# Shaping a minibinder against a beta helix protein

The starting design is a 70-residue minibinder that lays its helices against a right-handed beta helix domain-containing protein from Trypanosomatidae, with its N-terminal loop reaching toward the target's C-terminal end. All structures and binding changes here are a model's plausible predictions, not measurements.

Target sequence: MASRIIVVGNQSGADAPTLTAALACAAPGDTVVVSPGVYEETVHLGVDVTVMSASPADDEAEEGSSGEVVRATVRGPIVVSANARLENMEVHGMVSVRKGHATLERCEIHHGTDGVRAYAGTTVEVRSCRIHDCAAGGDGVYFMSGAAGVVSDTDVYDCRVHGVHVRGSSVALQGNRIRDCTFGIYYEMSASGSCEGNTVEHARRFGIVVADASSPSVTRNSVRECGLLCLYVSSGGTGFCSQNTFDGSVHILSNCPIQLSGNRISGMADVDPADVGEIAAI

Starting binder: MKYERFNYKNLSKEEFAERLKNFDLDSKESFIIMLYFVNQKGIKFPESEVLSNDDKIRELVRKLIDILEE

Modelled complex:
Amino acid sequence: MASRIIVVGNQSGADAPTLTAALACAAPGDTVVVSPGVYEETVHLGVDVTVMSASPADDEAEEGSSGEVVRATVRGPIVVSANARLENMEVHGMVSVRKGHATLERCEIHHGTDGVRAYAGTTVEVRSCRIHDCAAGGDGVYFMSGAAGVVSDTDVYDCRVHGVHVRGSSVALQGNRIRDCTFGIYYEMSASGSCEGNTVEHARRFGIVVADASSPSVTRNSVRECGLLCLYVSSGGTGFCSQNTFDGSVHILSNCPIQLSGNRISGMADVDPADVGEIAAI
Amino acid sequence: MKYERFNYKNLSKEEFAERLKNFDLDSKESFIIMLYFVNQKGIKFPESEVLSNDDKIRELVRKLIDILEE
């Protein structure tokens, strides 16, 4: 089935004045192209579509621009209940994924309750995004129990509680920069997945937390300048922690079978060796 | 190899209580002592919710002091 392009904007030739109007007419496979401007609406992505800004992605990255808005901004929540894609958009609000598979690429998401929230049964991919200033819920990206996904090449910062929160879910975290949150990356309730090549900085308390029998593979991350601990492992936390640089303190409680190998720890290292695997941090 | 280790495992009951009474929200040692005690006693609490909230941390510490001084 050939896909259509539906143009949103106020200009002559636009197909709809709002995202809501465009989406009411959209069919699976359509692309909704949103003209520069501010759209104050709750956006429901209930059909398999791509929503993208009309602005060229190249111009969005250009430093020294006049400061004019060159891409579309949604001021309000976006609710995804389909297999949908959001590209090159600014969202002043939370993106919640309640059903389906969502892909967010080259978006800026900020000042929502959380930035991105993935509900049970959903798959969410966050690629090359900036997610920040999330305060009421406080999570940059929150994968709830039974969710799955990927967060890659994404900046997460200034979120009140967690940069990335993985609760009873399985997520790949690759090449992200997470900073200025209370906790950088937080695994709990038997969470799993991979955490590879990320930079975690300036967590007010803990950089990376592995709790409640969570079993991530934590490899080649750089964690530094955390207020209390770069790594905290509790409540039977397990999995692998290898080849990381922890420029600060680490604490692993007893009865946490997490395996450590080849990590560099420059601060206080309080590891209870009785029940953990090989420790190479000294 | 120099490896700094805070030796909280040799503290007496009285020393534990004194450290918790002087709990400092910005001290790694205060948190290590609190978390060690909670773990050793098998006390369960919602870690993410509590450890991100200063008032809830203080409340937990007060309860731990009460347990120690019984």

Positions up to 70 refer to the binder, and all higher numbers to the target. The binder's opening loop lies along A269, D270 and I282. Helix 2 covers L228, Y232, H251 and M268, helix 3 meets H162, F183 and Y186, and D54 forms a salt bridge with R205. This is our first baseline.

## 1. D26S/L51N

Q: D26 grazes L228, and L51's backbone hydrogen bonds to R205. What happens when they become serine and asparagine?

A: Computed binding drops sharply, leaving no reliable pose, so the baseline stays. Polar asparagine may suit the aromatic surroundings poorly, though neither mutation is tested alone.

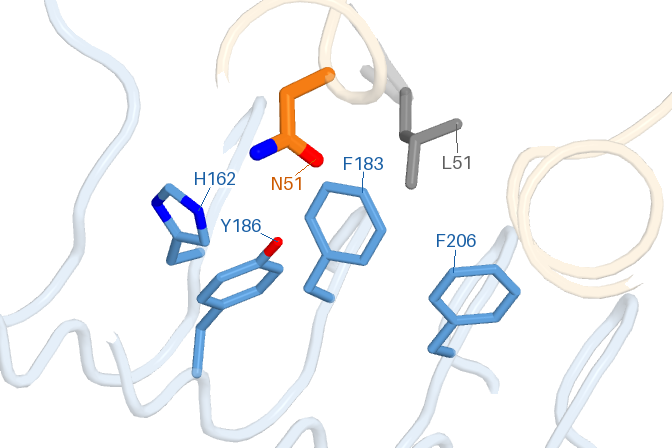
L51N overlaid on the baseline pose near H162, F183, Y186 and F206, with the old side chain gray, the new one orange and target residues blue. Dashes in these pictures mark polar contacts in a single prediction; the description keeps to bonds found in a majority of the models.

## 2. Y3V/K28N/I32L/L35A

Q: Y3 rests on A269 and I282, K28 on L228, S249 and M268, I32 on H251 and M268, and L35 on Y232. What does replacing them all do?

A: It is predicted to diminish binding, and we keep the baseline. The model finds no dependable placement, perhaps because so much packing changes together.

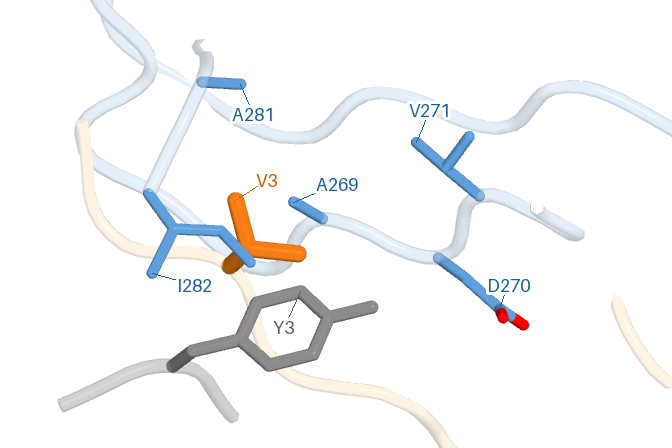
Y3V overlaid on the baseline pose, beside A269, D270 and I282.

## 3. K9R/L25H

Q: K9 forms a salt bridge with D272, while L25 brushes R205 and L228. How do arginine and histidine fare?

A: Computed binding goes far down, and the pair is dropped. The pose is too uncertain to explain why, though arginine preserves the charge, which casts some suspicion on L25H.

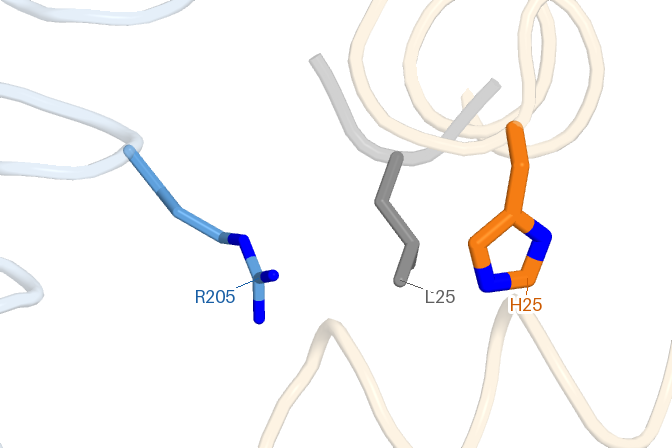
L25H overlaid on the baseline pose, next to R205.

## 4. E4R/R5F/K28S

Q: E4 skims M268 and A269, R5 hydrogen bonds to V271's backbone, and K28 lies against L228, S249 and M268. What follows from changing all three?

A: Computed binding goes up, making this the baseline. R4 still only skims the surface, F5 packs on A269, and S28 hydrogen bonds to L228's backbone. A short side chain at 28 may let helix 2 settle more comfortably, but the credit is shared.

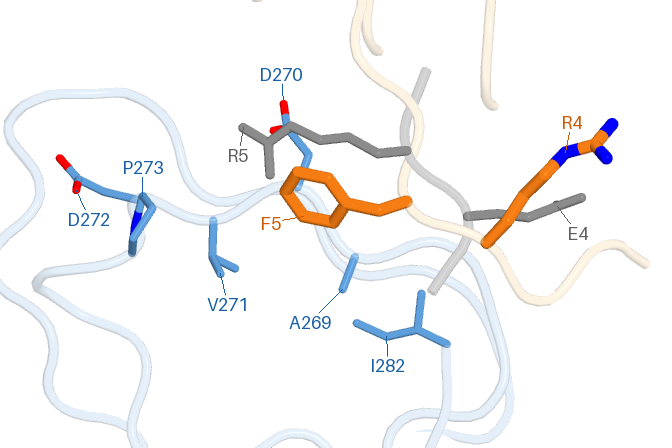
R5F and E4R beside the target stretch from A269 to P273.

## 5. F5H/F6Y/E47D

Q: F5 packs on A269, F6 packs on M268, and E47 hydrogen bonds to S234. Do similarly shaped replacements matter?

A: The set is predicted to diminish binding and is not kept. H5 bonds to V271's backbone and Y6 adds D270 packing, but D47 loses S234, plausibly for lack of reach. S28 and S48 also lose hydrogen bonds.

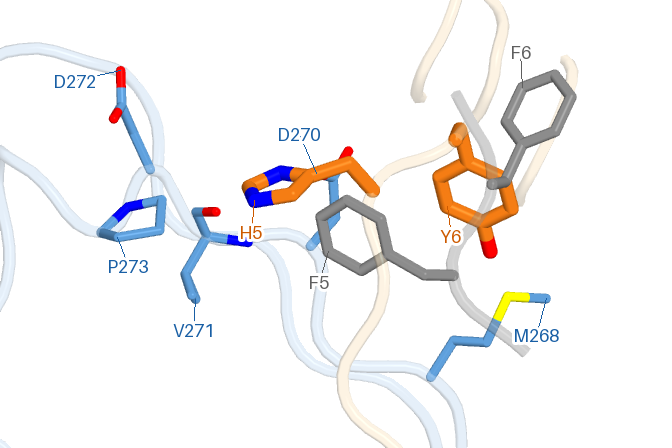
F5H and F6Y near M268, D270 and V271, with the old binder overlaid on the new pose.

## 6. Y3V/D26N/Y36T

Q: These residues make only glancing contact: Y3 with S266 and G267, D26 with L228, and Y36 with H251 and L253. What do the substitutions bring?

A: They are predicted to boost binding and enter the baseline. V3 packs on I282, while N26 and T36 remain peripheral. F5 gains I279 and K9 pairs with D272, although Y8 loses its D270 bond. Shedding bulky tyrosines may improve the fit.

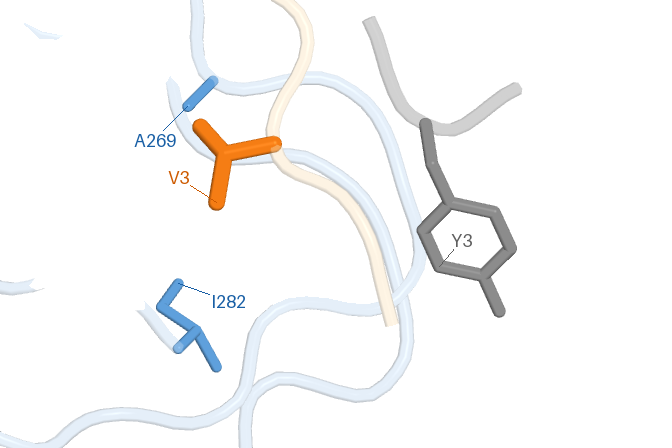
Y3V near A269 and I282, with the old binder overlaid on the new pose.

## 7. M1G/Y8A/I33V/N39H

Q: M1 packs on I265, S266 and I282, Y8 on D270, and N39 on L253, while I33 has no lasting contact. What does this combination do?

A: Up goes computed binding, and we adopt it. G1 grazes A281, A8's backbone bonds to D270, H39 keeps L253, and V33 stays off the interface. V3 gains I279, F5 gains V276 and E29 gains M268, suggesting that the trimmed loop seats better despite some losses along the helices.

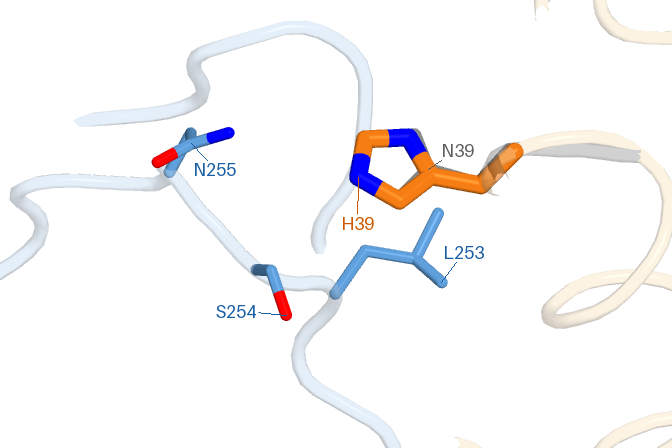
N39H beside L253, S254 and N255.

## 8. K9E/E29S/F31P/L35M

Q: K9 pairs with D272, and E29, F31 and L35 pack on M268, L228 and Y232 respectively. How does this set compare?

A: Computed binding plunges, with no trustworthy pose, and the baseline stands. Proline could disrupt helix 2, and E9 could repel D272.

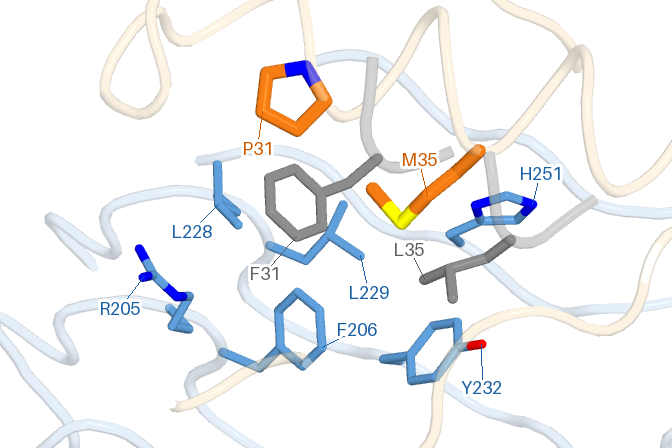
L35M and F31P with F206, L228, Y232 and H251.

## 9. N7T/S52Q

Q: N7 lightly touches D270, and S52 sits on F183. What do threonine and glutamine change?

A: Computed binding holds about level, so we keep the baseline. T7 remains marginal. Q52 keeps F183, adds V161 and hydrogen bonds to R160, but lost packing at V3 and F6 may offset this.

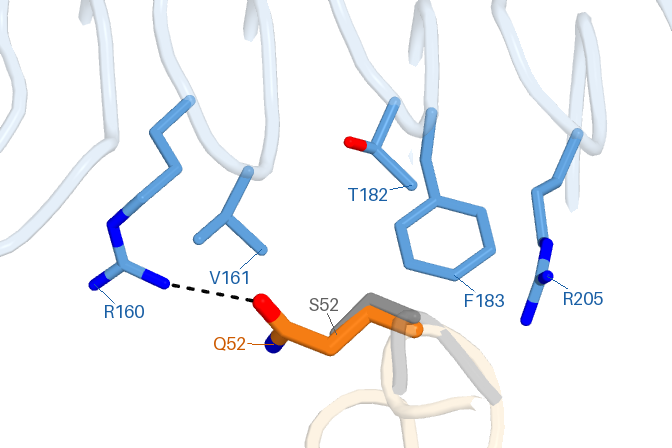
S52Q among R160, V161 and F183.

## 10. F5M/F31I/F45L/S52T

Q: F5 covers A269, V271 and V276, F31 covers L228, F45 covers L253, and S52 covers F183. What if aliphatic residues replace the rings and threonine replaces serine?

A: This is predicted to diminish binding greatly and is discarded. I31 adds F206 and T52 adds T182, but M5 loosens, L45 leaves the target, and S48 loses packing on H162, F183 and Y186. The rings may have helped position the helices.

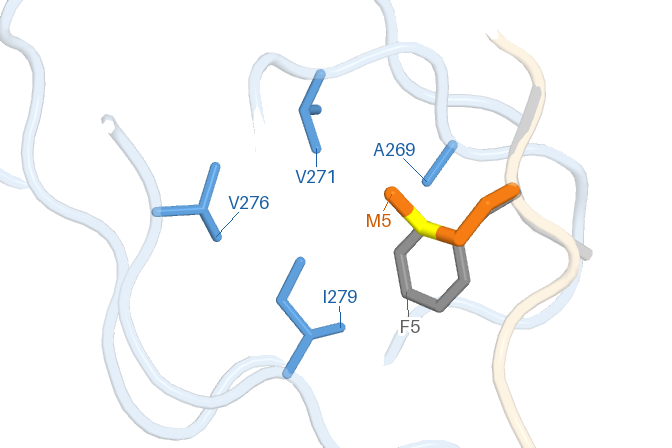
F5M near A269, V271, V276 and I279.

## 11. V3T/K9T/S48I

Q: V3 nestles against I265 and I279 through A281, K9 pairs with D272, and S48 bonds to H162 while packing there and on F183 and Y186. What does exchanging them do?

A: Computed binding goes down, leaving the baseline in place. T3 retains only I265, now with a hydrogen bond, and T9 loses the salt bridge. I48 still packs on H162 and Y186 but has no hydroxyl for bonding. Any of these losses could contribute.

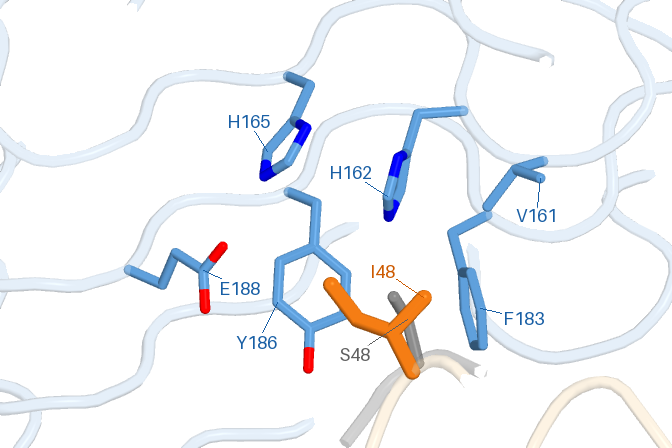
S48I beside H162, F183 and Y186.

## 12. S28Y/T36Y

Q: S28 now brushes L228, L229 and S249, and T36 hydrogen bonds to H251. How do tyrosines fare here?

A: A large fall in computed binding rules them out. Y28 packs on L229, S249 and M268, but Y36 loses contact, and the loop's backbone bonds to A269 and D270 disappear. The added bulk may pry the loop away.

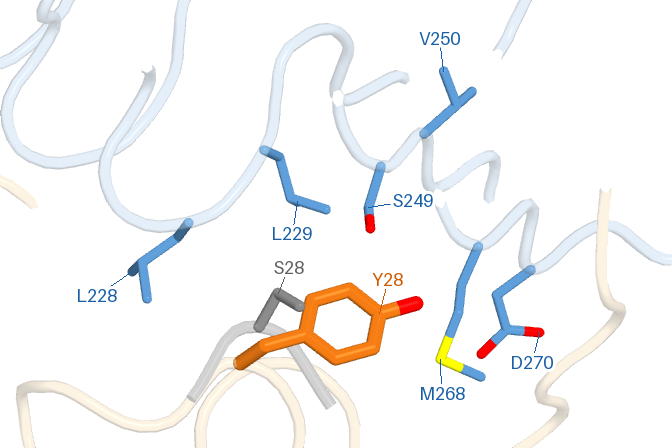
S28Y among L228, L229, S249 and M268.

## 13. F5S/S52R

Q: F5 lies on A269, V271 and V276, and S52 on F183. What happens when one shrinks and the other grows?

A: Computed binding hardly moves, and the baseline is retained. S5 makes only faint contact. R52 packs on V161 and F183, though close to the like-charged R160, and L51 gains F206. Either the effects cancel or F5's ring matters less than its contacts suggest.

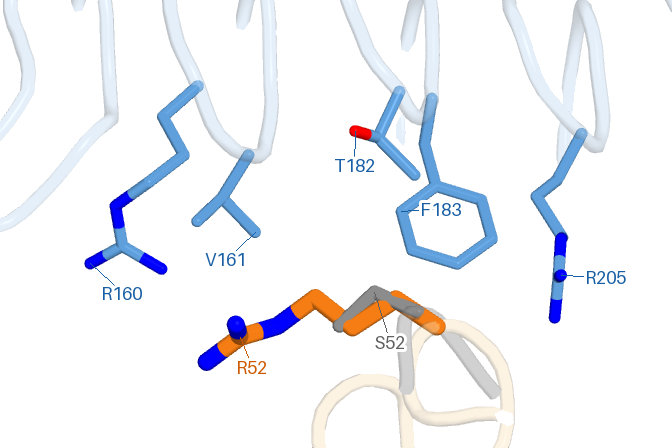
S52R near R160, V161 and F183.

## 14. V38A/Q40L

Q: Neither V38 nor Q40 keeps contact with the target. Do mutations here register?

A: The pair is predicted to boost binding and becomes the baseline. Neither new residue contacts the target, but E47 gains hydrogen bonds to Y232 and S234, and S48 trades some packing for a backbone bond to Y186. Alanine and leucine both favor helices, so the effect may come through the binder's own shape.

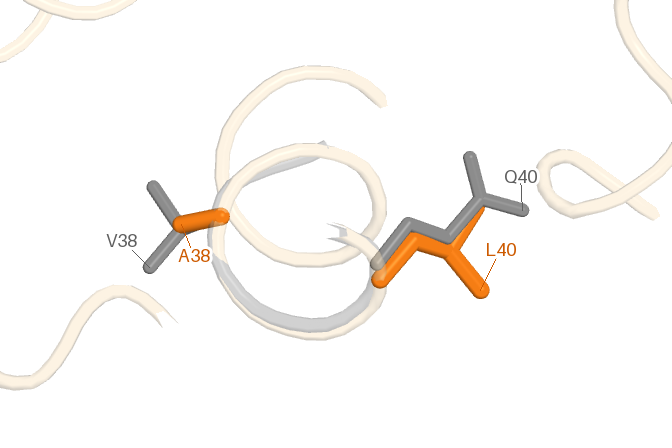
V38A and Q40L, with no target residue near enough to draw.

## 15. A8E/S27E/F31W

Q: A8's backbone bonds to D270, S27 grazes L228, and F31 fits against R205, F206 and L228. What do glutamates and a tryptophan do?

A: Computed binding falls steeply, no convincing pose emerges, and the baseline holds. Tryptophan may be too large for this spot, and E8 would bring negative charge near D270.

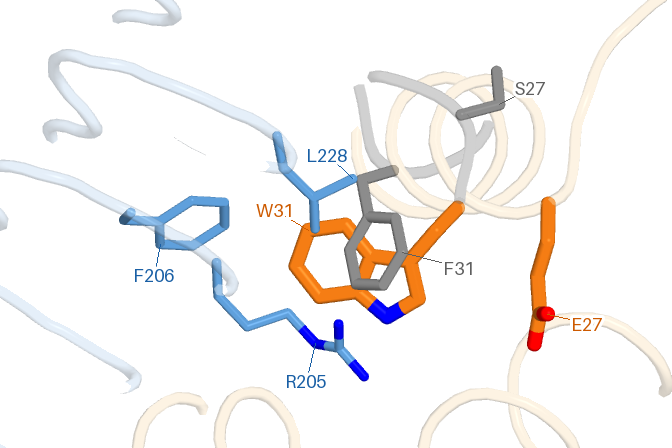
F31W and S27E near R205, F206 and L228.

## 16. K2R/L51F

Q: K2 skims S266, G267 and A281, while L51 packs on F183 and F206 and bonds to R205 through its backbone. How do larger residues compare?

A: They are predicted to diminish binding, so we pass on them. R2 stays peripheral and F51 keeps leucine's contacts, but S28, F31 and S52 lose packing. The ring may crowd its neighbors.

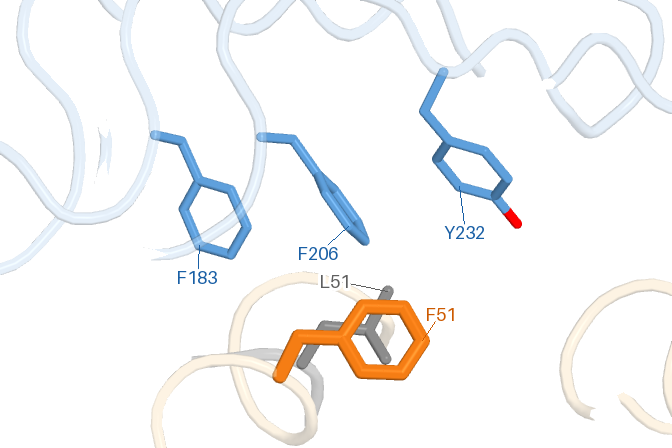
L51F against F183, F206 and Y232.

## 17. R4K/S28P/I32M

Q: R4 packs on M268 and makes backbone bonds with G267 and A269. S28 bonds to and packs on L228, and I32 covers L229, H251, M268 and D270. What do these swaps yield?

A: Computed binding is essentially unchanged, and the baseline remains. K4 loses the G267 bond, P28 keeps only its packing, and M32 loses L229, while K9 regains D272. Compactness at 28 may matter more than the hydroxyl.

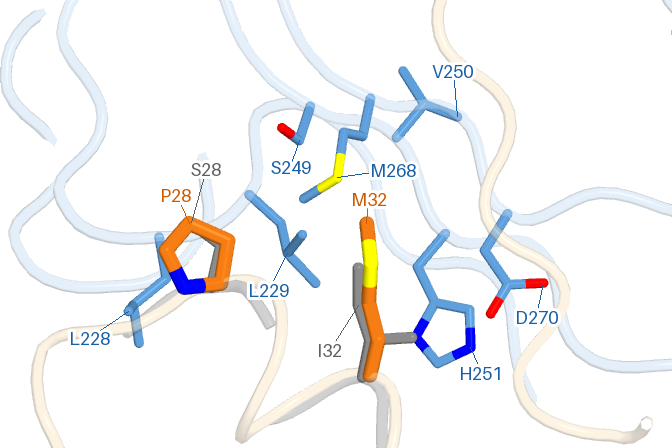
I32M and S28P beside L228, L229, H251 and M268.

## What the target wants

The best is design 14, which also carries the mutations from designs 4, 6 and 7. Its interface is confidently modelled, and its computed binding is far above the start.

Final binder: GKVRFFNAKNLSKEEFAERLKNFDLNSSESFIVMLTFAHLKGIKFPESEVLSNDDKIRELVRKLIDILEE

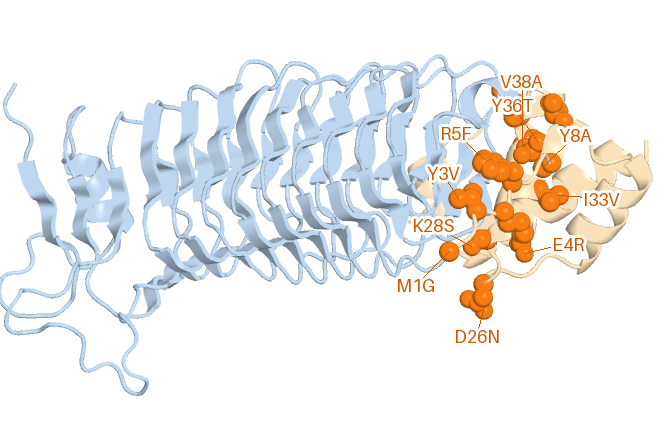
The final complex, with the target pale blue, the binder pale orange and side chains changed from the start as orange spheres.

Since mutations always came in groups, preferences at single positions are inferences. In the opening loop, the predictions favor a compact hydrophobic V3 against I265 and I279, with the backbone of positions 4, 6 and 8 bonding along G267 to D270. F6 covers M268, while position 5 seems more flexible.

On helix 2, they favor a small residue at 28 and hydrophobic F31, I32 and L35 over F206, L228, M268 and Y232. Polar T36 and H39 bond to H251 and S254. Further along, they favor glutamate's reach at 47 for Y232 and S234, serine at 48 for H162, leucine at 51 against F183 and F206, and D54 opposite R205. Position 52 accepts long polar side chains, and A38 with L40 appears to help indirectly.

The predictions argue against tyrosines at 28 and 36, replacing F31, polar or aromatic residues at 51, and acidic residues facing D270 and D272. Throughout, a new local contact is a poor guide unless the rest of the interface stays seated.